The binder covers a patch of β-strands and neighbouring loops on an acylphosphatase from Actinomycetes, a surface that mixes charged, polar and hydrophobic side chains. The binder is a nanobody of 116 residues, and both chains are numbered sequentially, with no antibody numbering scheme. All structures and binding effects described here are computed, and none is measured.

Target sequence: MSTRLTAWVHGQVQGVGFRWWTYSQAKELGLAGSATNLADGRVCVVAEGPQQACEELLERLSGQDPTRPGQVDSVIERWSEPKGVRGFSTQ

Starting nanobody: QVQLQESGGGLVQPGGSLRLSCAASGDTSSISMMGWYRQSPGKQRELVATILDNGNAFHVYSVKGRFTISRENAKNAWYLQMNSLKPEDTGVYYCHAQDEATILSWGQGTQVTVSS

This is the structural model for those sequences.
């Protein structure tokens, strides 16, 4: 059923359009959540929705994708219970 | 509220080792990520390593292969094993606790000095 993915993305991912790209992927997959710039240069991505859609988003964040802006060096992820968020925001 | 206490800093020669410890107390139920930052003289505080409550860890490139973060779930504690220390590693090391994008707490810092 529904799940919550939290992914911390390290690399050259701030100021390059990465959060907007992530928003577009989440919207395509029907996921709620957020993409937030952290002060240390990482982006924290939260996604809630069907597990298969969250897994697809994780694959898009961590795999090879020529349309993804910036450079992703590492992604670490955590799975948890959904909190009932609506919409997808960038911060 | 989460309180964090570091220990294990000190003075060491290049090539030496230190082990930093961080113990968390208070309401630790929200902590999803723990880690270490450092601040060298004249520089901003920078990420060194993080570990999730599930054990997944990340180390920044400059310390990968030399430093290892680990955690002990039963004690609400995490550690930074620092091997092959270099003068560039000198600084104040802060442990931190975090939930997703939100910093919950910082330790007060422990000094690590690597003499050249």
């Amino acid at each position: 059923m529904s799940t919550r993915l939290t992914a911390w993305v390290h690399g050259q991912v701030q100021g390059v359009g990465f959060r907007w790209w992530t928003y577009s992927q989440a919207k395509e997959l029907g996921l709620a959540g957020s993409a937030t710039n952290l002060a240390d240069g990482r982006v924290c991505v939260v996604a809630e929705g069907p597990q298969q859609a969250c897994e697809e988003l994780l694959e898009r964040l961590s795999g090879q994708d020529p349309t993804r802006p910036g450079q992703v060096d590492s992604v670490i992820e955590r799975w948890s219970e959904p909190k009932g968020v609506r919409g997808f925001s960038t911060q | 509220q989460v309180q964090l206490q570091e220990s294990g800093g000190g003075l060491v020669q290049p090539g030496g080792s230190l082990r930093l410890s961080c113990a968390a107390s208070g309401d630790t139920s929200s902590i999803s990520m723990m880690g270490w930052y450092r601040q060298s003289p004249g520089k901003q505080r920078e990420l060194v390593a993080t570990i999730l409550d599930n054990g997944n860890a990340f180390h920044v490139y400059s310390v990968k292969g030399r430093f290892t973060i680990s955690r002990e779930n039963a004690k609400n504690a995490w550690y930074l094993q620092m091997n092959s220390l270099k003068p560039e590693d000198t600084g104040v090391y802060y442990c931190h606790a975090q939930d997703e994008a939100t910093i919950l707490s910082w330790g007060q810092g422990t000094q690590v000095t690597v003499s050249s």

Each candidate carries a mutation in the nanobody and is compared with the parent, the best design up to that point.

What does L52K do in CDR2? It is predicted to be strongly deleterious. The parent's leucine rests against the target's W8 and I76, whereas the lysine candidate cannot be placed reliably on the target. A charged side chain probably suits this hydrophobic spot poorly.

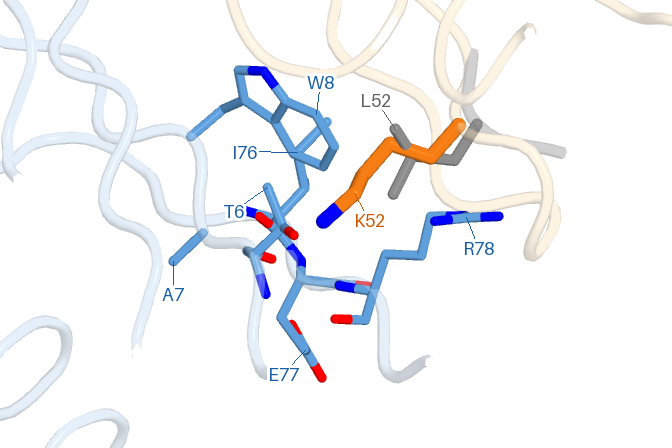
L52K laid onto the parent's pose near target W8 and I76, with the old side chain gray, the new one orange and target residues blue. Dashes in these pictures mark polar contacts in a single prediction; the text follows the consensus of the predictions, so the two can differ.

How does E100I, in CDR3, fare? The predicted effect is strongly negative. Glutamate forms a salt bridge with target R4, touches and hydrogen-bonds to T6, and reaches W8 through a backbone hydrogen bond. Isoleucine can supply neither the charge nor the side-chain hydrogen bond, which may be why no dependable pose emerges.

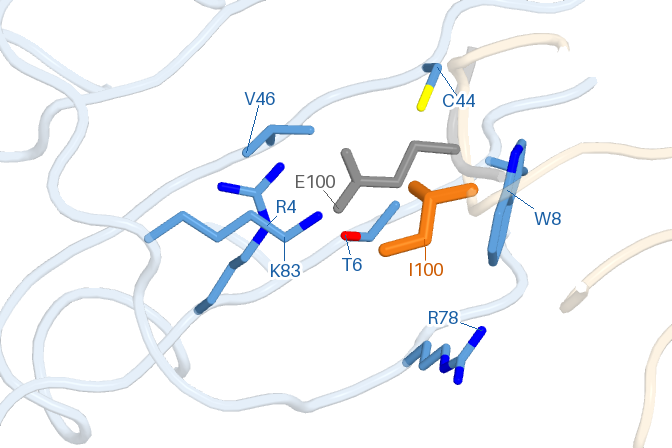
E100I with target R4, T6 and W8.

What happens with L52D? This candidate is a far poorer predicted binder. Aspartate gains a salt bridge with target R42 but gives up the contacts with W8 and I76, and the binder's F58 loses touch with target S74. The new charge pair apparently cannot replace the hydrophobic packing.

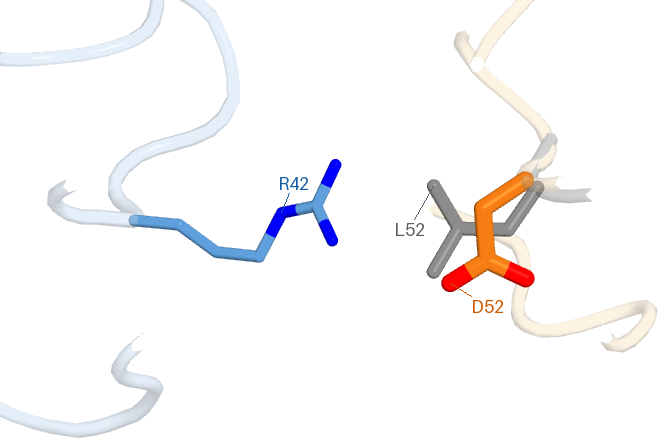
L52D with target R42, the parent laid onto the new pose.

What is the effect of S32K in CDR1? By the model, it makes binding much less likely. Like serine, lysine touches target R78, but it brings a positive charge close to that arginine. Repulsion is the likely cost.

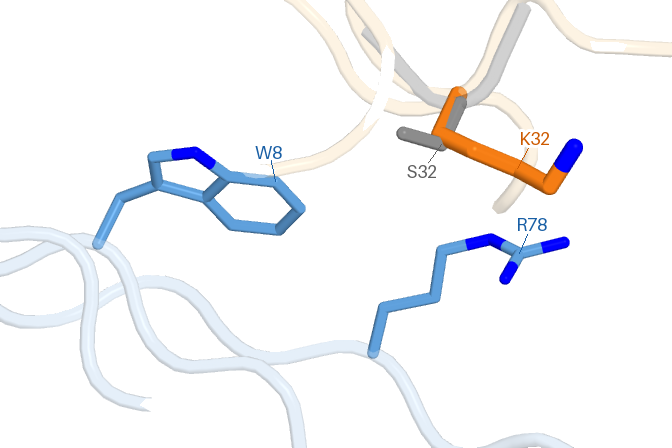
S32K with target W8 and R78.

How does A101Y compare with the parent? This CDR3 mutation is predicted to be highly deleterious. Alanine sits against target T36 and C44, while tyrosine leaves the binding pose uncertain. The ring may be too large for the space.

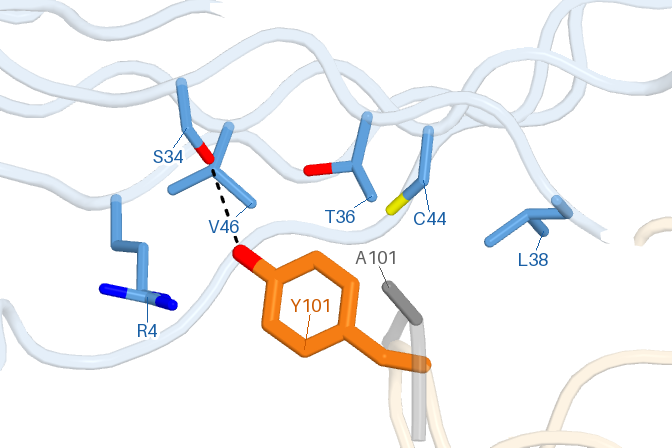
A101Y with target T36, L38 and C44.

What follows from E100D? The predicted effect is negative. Aspartate keeps glutamate's links to target R4, T6 and W8, and adds a salt bridge with K83 and a contact with V46. These contacts do not explain the decline, though the shorter side chain may make them with less favorable geometry.

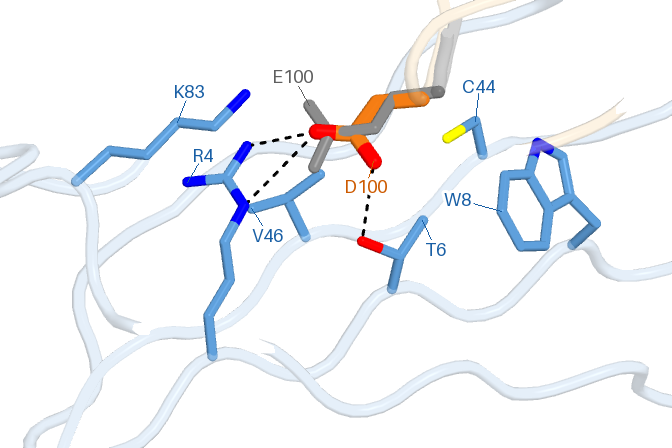
E100D with target R4, T6, W8, V46 and K83.

What does M33L do in CDR1? It is predicted to be neutral, and the parent keeps methionine. Both side chains lie against target W8, which suggests that either hydrophobic residue can serve.

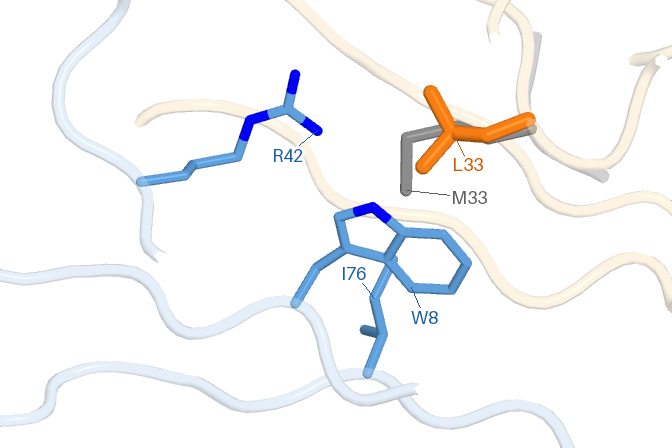
M33L with target W8, R42 and I76.

How does S32I fare? The candidate is a better predicted binder and becomes the parent. Isoleucine retains serine's contact with target R78 and also reaches W8. In CDR3, the binder's E100 gains packing against W8, while A101 loses its contact with target T36. Covering more of the tryptophan without adding a charge plausibly accounts for the gain.

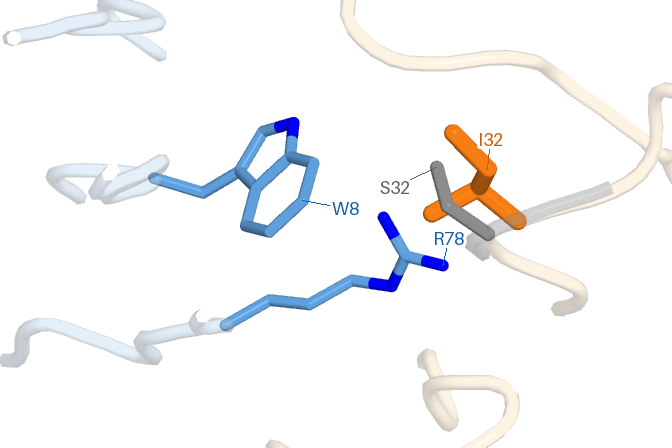
S32I with target W8 and R78.

What happens when E100W is added to this parent? Binding becomes far less likely, by the model, and no trustworthy pose is found. Glutamate engages target R4, T6 and W8, and a bulky, uncharged ring seems unable to stand in for an acid beside that arginine.

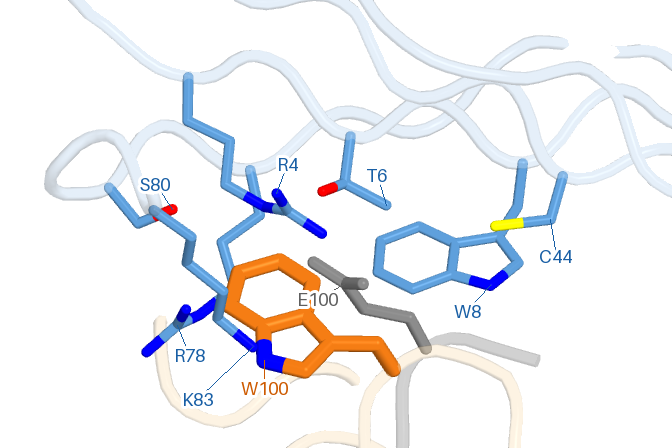
E100W with target R4, T6 and W8.

What is the effect of L52Y? It is predicted to be strongly deleterious. Tyrosine keeps leucine's contacts with target W8 and I76 and adds a hydrogen bond to R42, but its neighbours rearrange. The binder's M33 moves from target W8 to R42, its L47 loses R42, and its N56 picks up I76. The larger ring may disturb the surrounding fit.

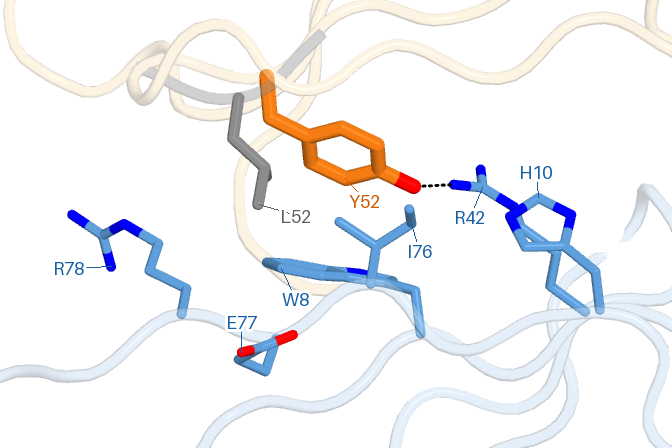
L52Y with target W8, R42 and I76.

How does A57W, in CDR2, compare? It is a poorer predicted binder. Alanine and tryptophan both only graze target I76, so the contacts offer no explanation.

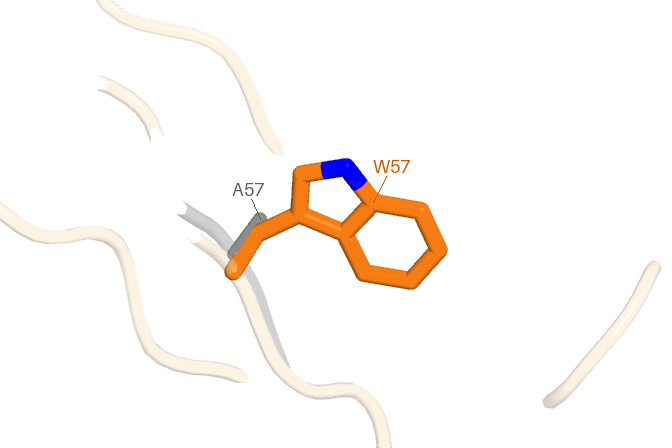
A57W, with no target residue close enough to be drawn.

What does F58N do in CDR2? The predicted effect is neutral, so phenylalanine stays. Its ring lies against target H10, S74 and I76, while asparagine touches H10 and I76 and hydrogen-bonds to H10 and S74. The polar bonds may make up for the smaller packing surface.

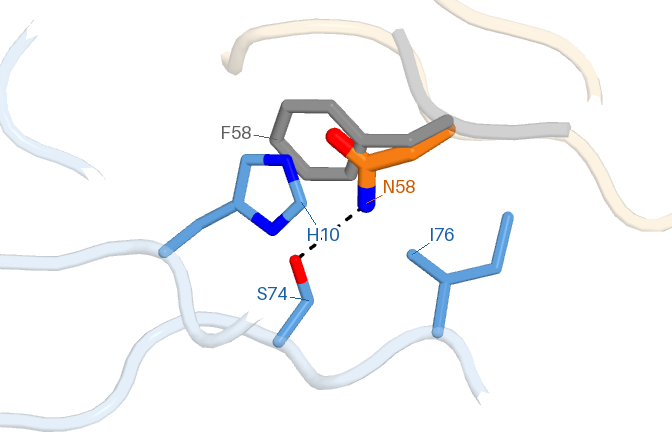
F58N with target H10, S74 and I76.

What follows from A57T? It is predicted to be beneficial and is carried forward alongside S32I. Threonine, like alanine, has only marginal contact with target I76. Any benefit may be indirect, perhaps through the shape of CDR2, but the contacts do not reveal it.

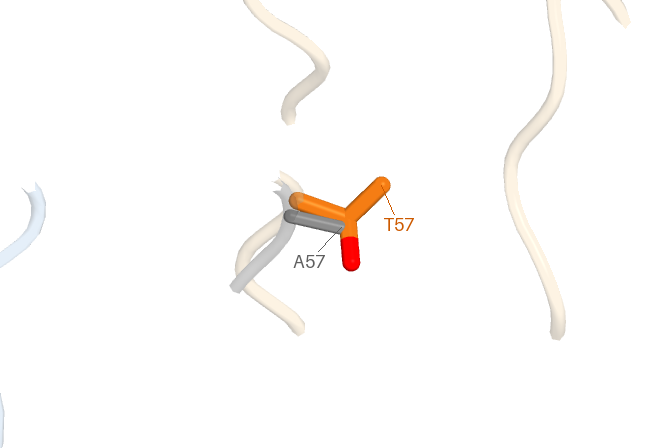
A57T, with no target residue close enough to be drawn.

How does E100M fare? The predicted effect is strongly negative, and the candidate has no well-defined pose. Methionine is similar to glutamate in length and flexibility, but lacks the carboxylate that pairs with target R4 and bonds to T6. Shape alone appears insufficient here.

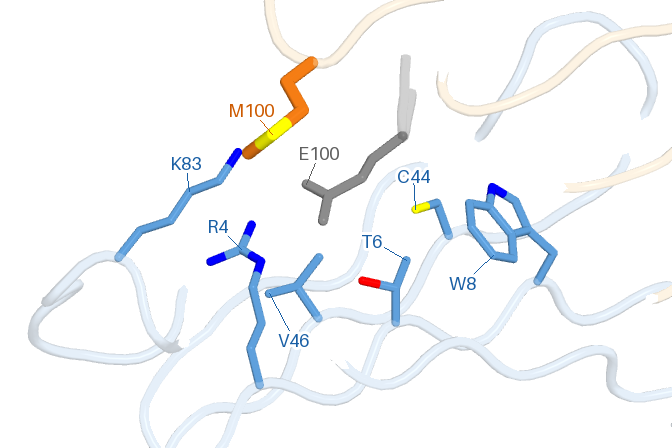
E100M laid onto the parent's pose, with target R4, T6 and W8.

What happens with F58W? By the model, this candidate is more likely to bind, and it becomes the parent. Tryptophan keeps phenylalanine's packing against target H10 and I76, and the contact with S74 becomes a hydrogen bond. It seems to combine the broad ring of phenylalanine with some of the polar bonding of asparagine.

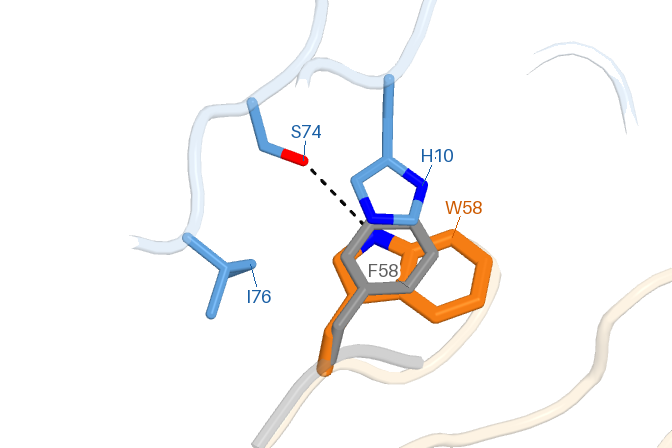
F58W with target H10, S74 and I76.

What is the effect of A101N? It is predicted to be neutral and is not carried forward. In this parent, alanine again touches both T36 and C44 of the target, while asparagine touches only C44. The site apparently tolerates a modest increase in size, though it does not accept tyrosine's bulk.

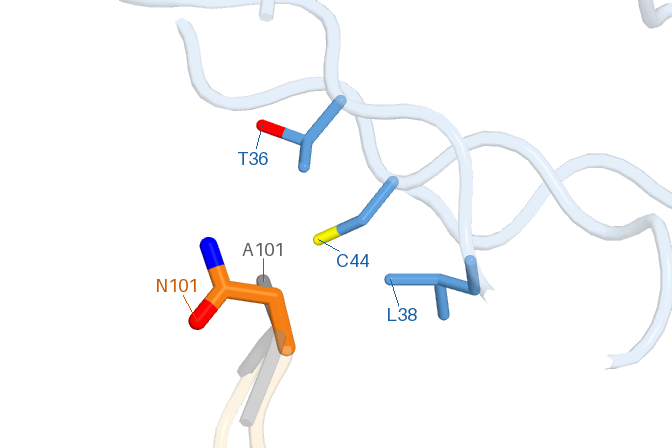
A101N with target T36, L38 and C44.

The best design overall is S32I+A57T+F58W. It is a far better predicted binder than the starting nanobody, and its interface is modelled with confidence.

Final nanobody: QVQLQESGGGLVQPGGSLRLSCAASGDTSSIIMMGWYRQSPGKQRELVATILDNGNTWHVYSVKGRFTISRENAKNAWYLQMNSLKPEDTGVYYCHAQDEATILSWGQGTQVTVSS

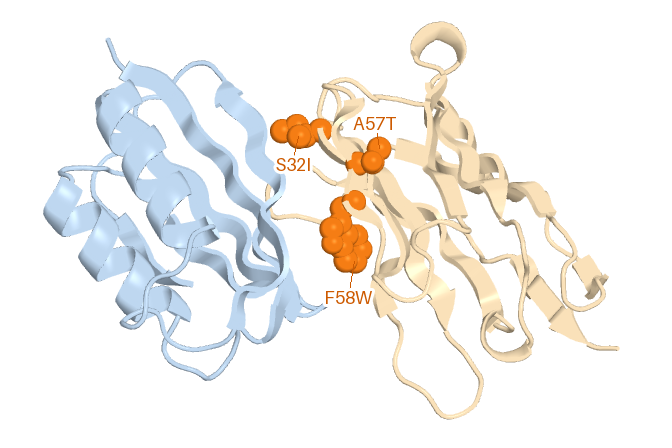
The whole final complex, with the target pale blue, the binder pale orange and the side chains that differ from the start as orange spheres.

On this target, the predictions favor hydrophobic cover for W8 and I76, bordered by well-matched polar contacts. In the binder, that means isoleucine at 32, methionine or leucine at 33, and leucine at 52. Position 58 does best with tryptophan, which can both pack against target H10 and I76 and hydrogen-bond to S74. Position 100 favors glutamate, facing target R4, T6 and W8, and even aspartate falls short. Position 101 suits a small residue against target C44, and threonine is preferred at 57 for reasons that remain unclear.

The binder's Y37 and L47 also meet target D40, its L47 and Q98 meet R42, and its D53 pairs with R78. These positions are never mutated, so their importance is untested.

The predictions argue against a positive charge at binder position 32, a charge or a tyrosine ring at 52, an uncharged hydrophobic residue at 100, and large aromatics at 57 or 101. They also show that an added salt bridge or hydrogen bond need not improve a design, particularly when the packing around it is disturbed.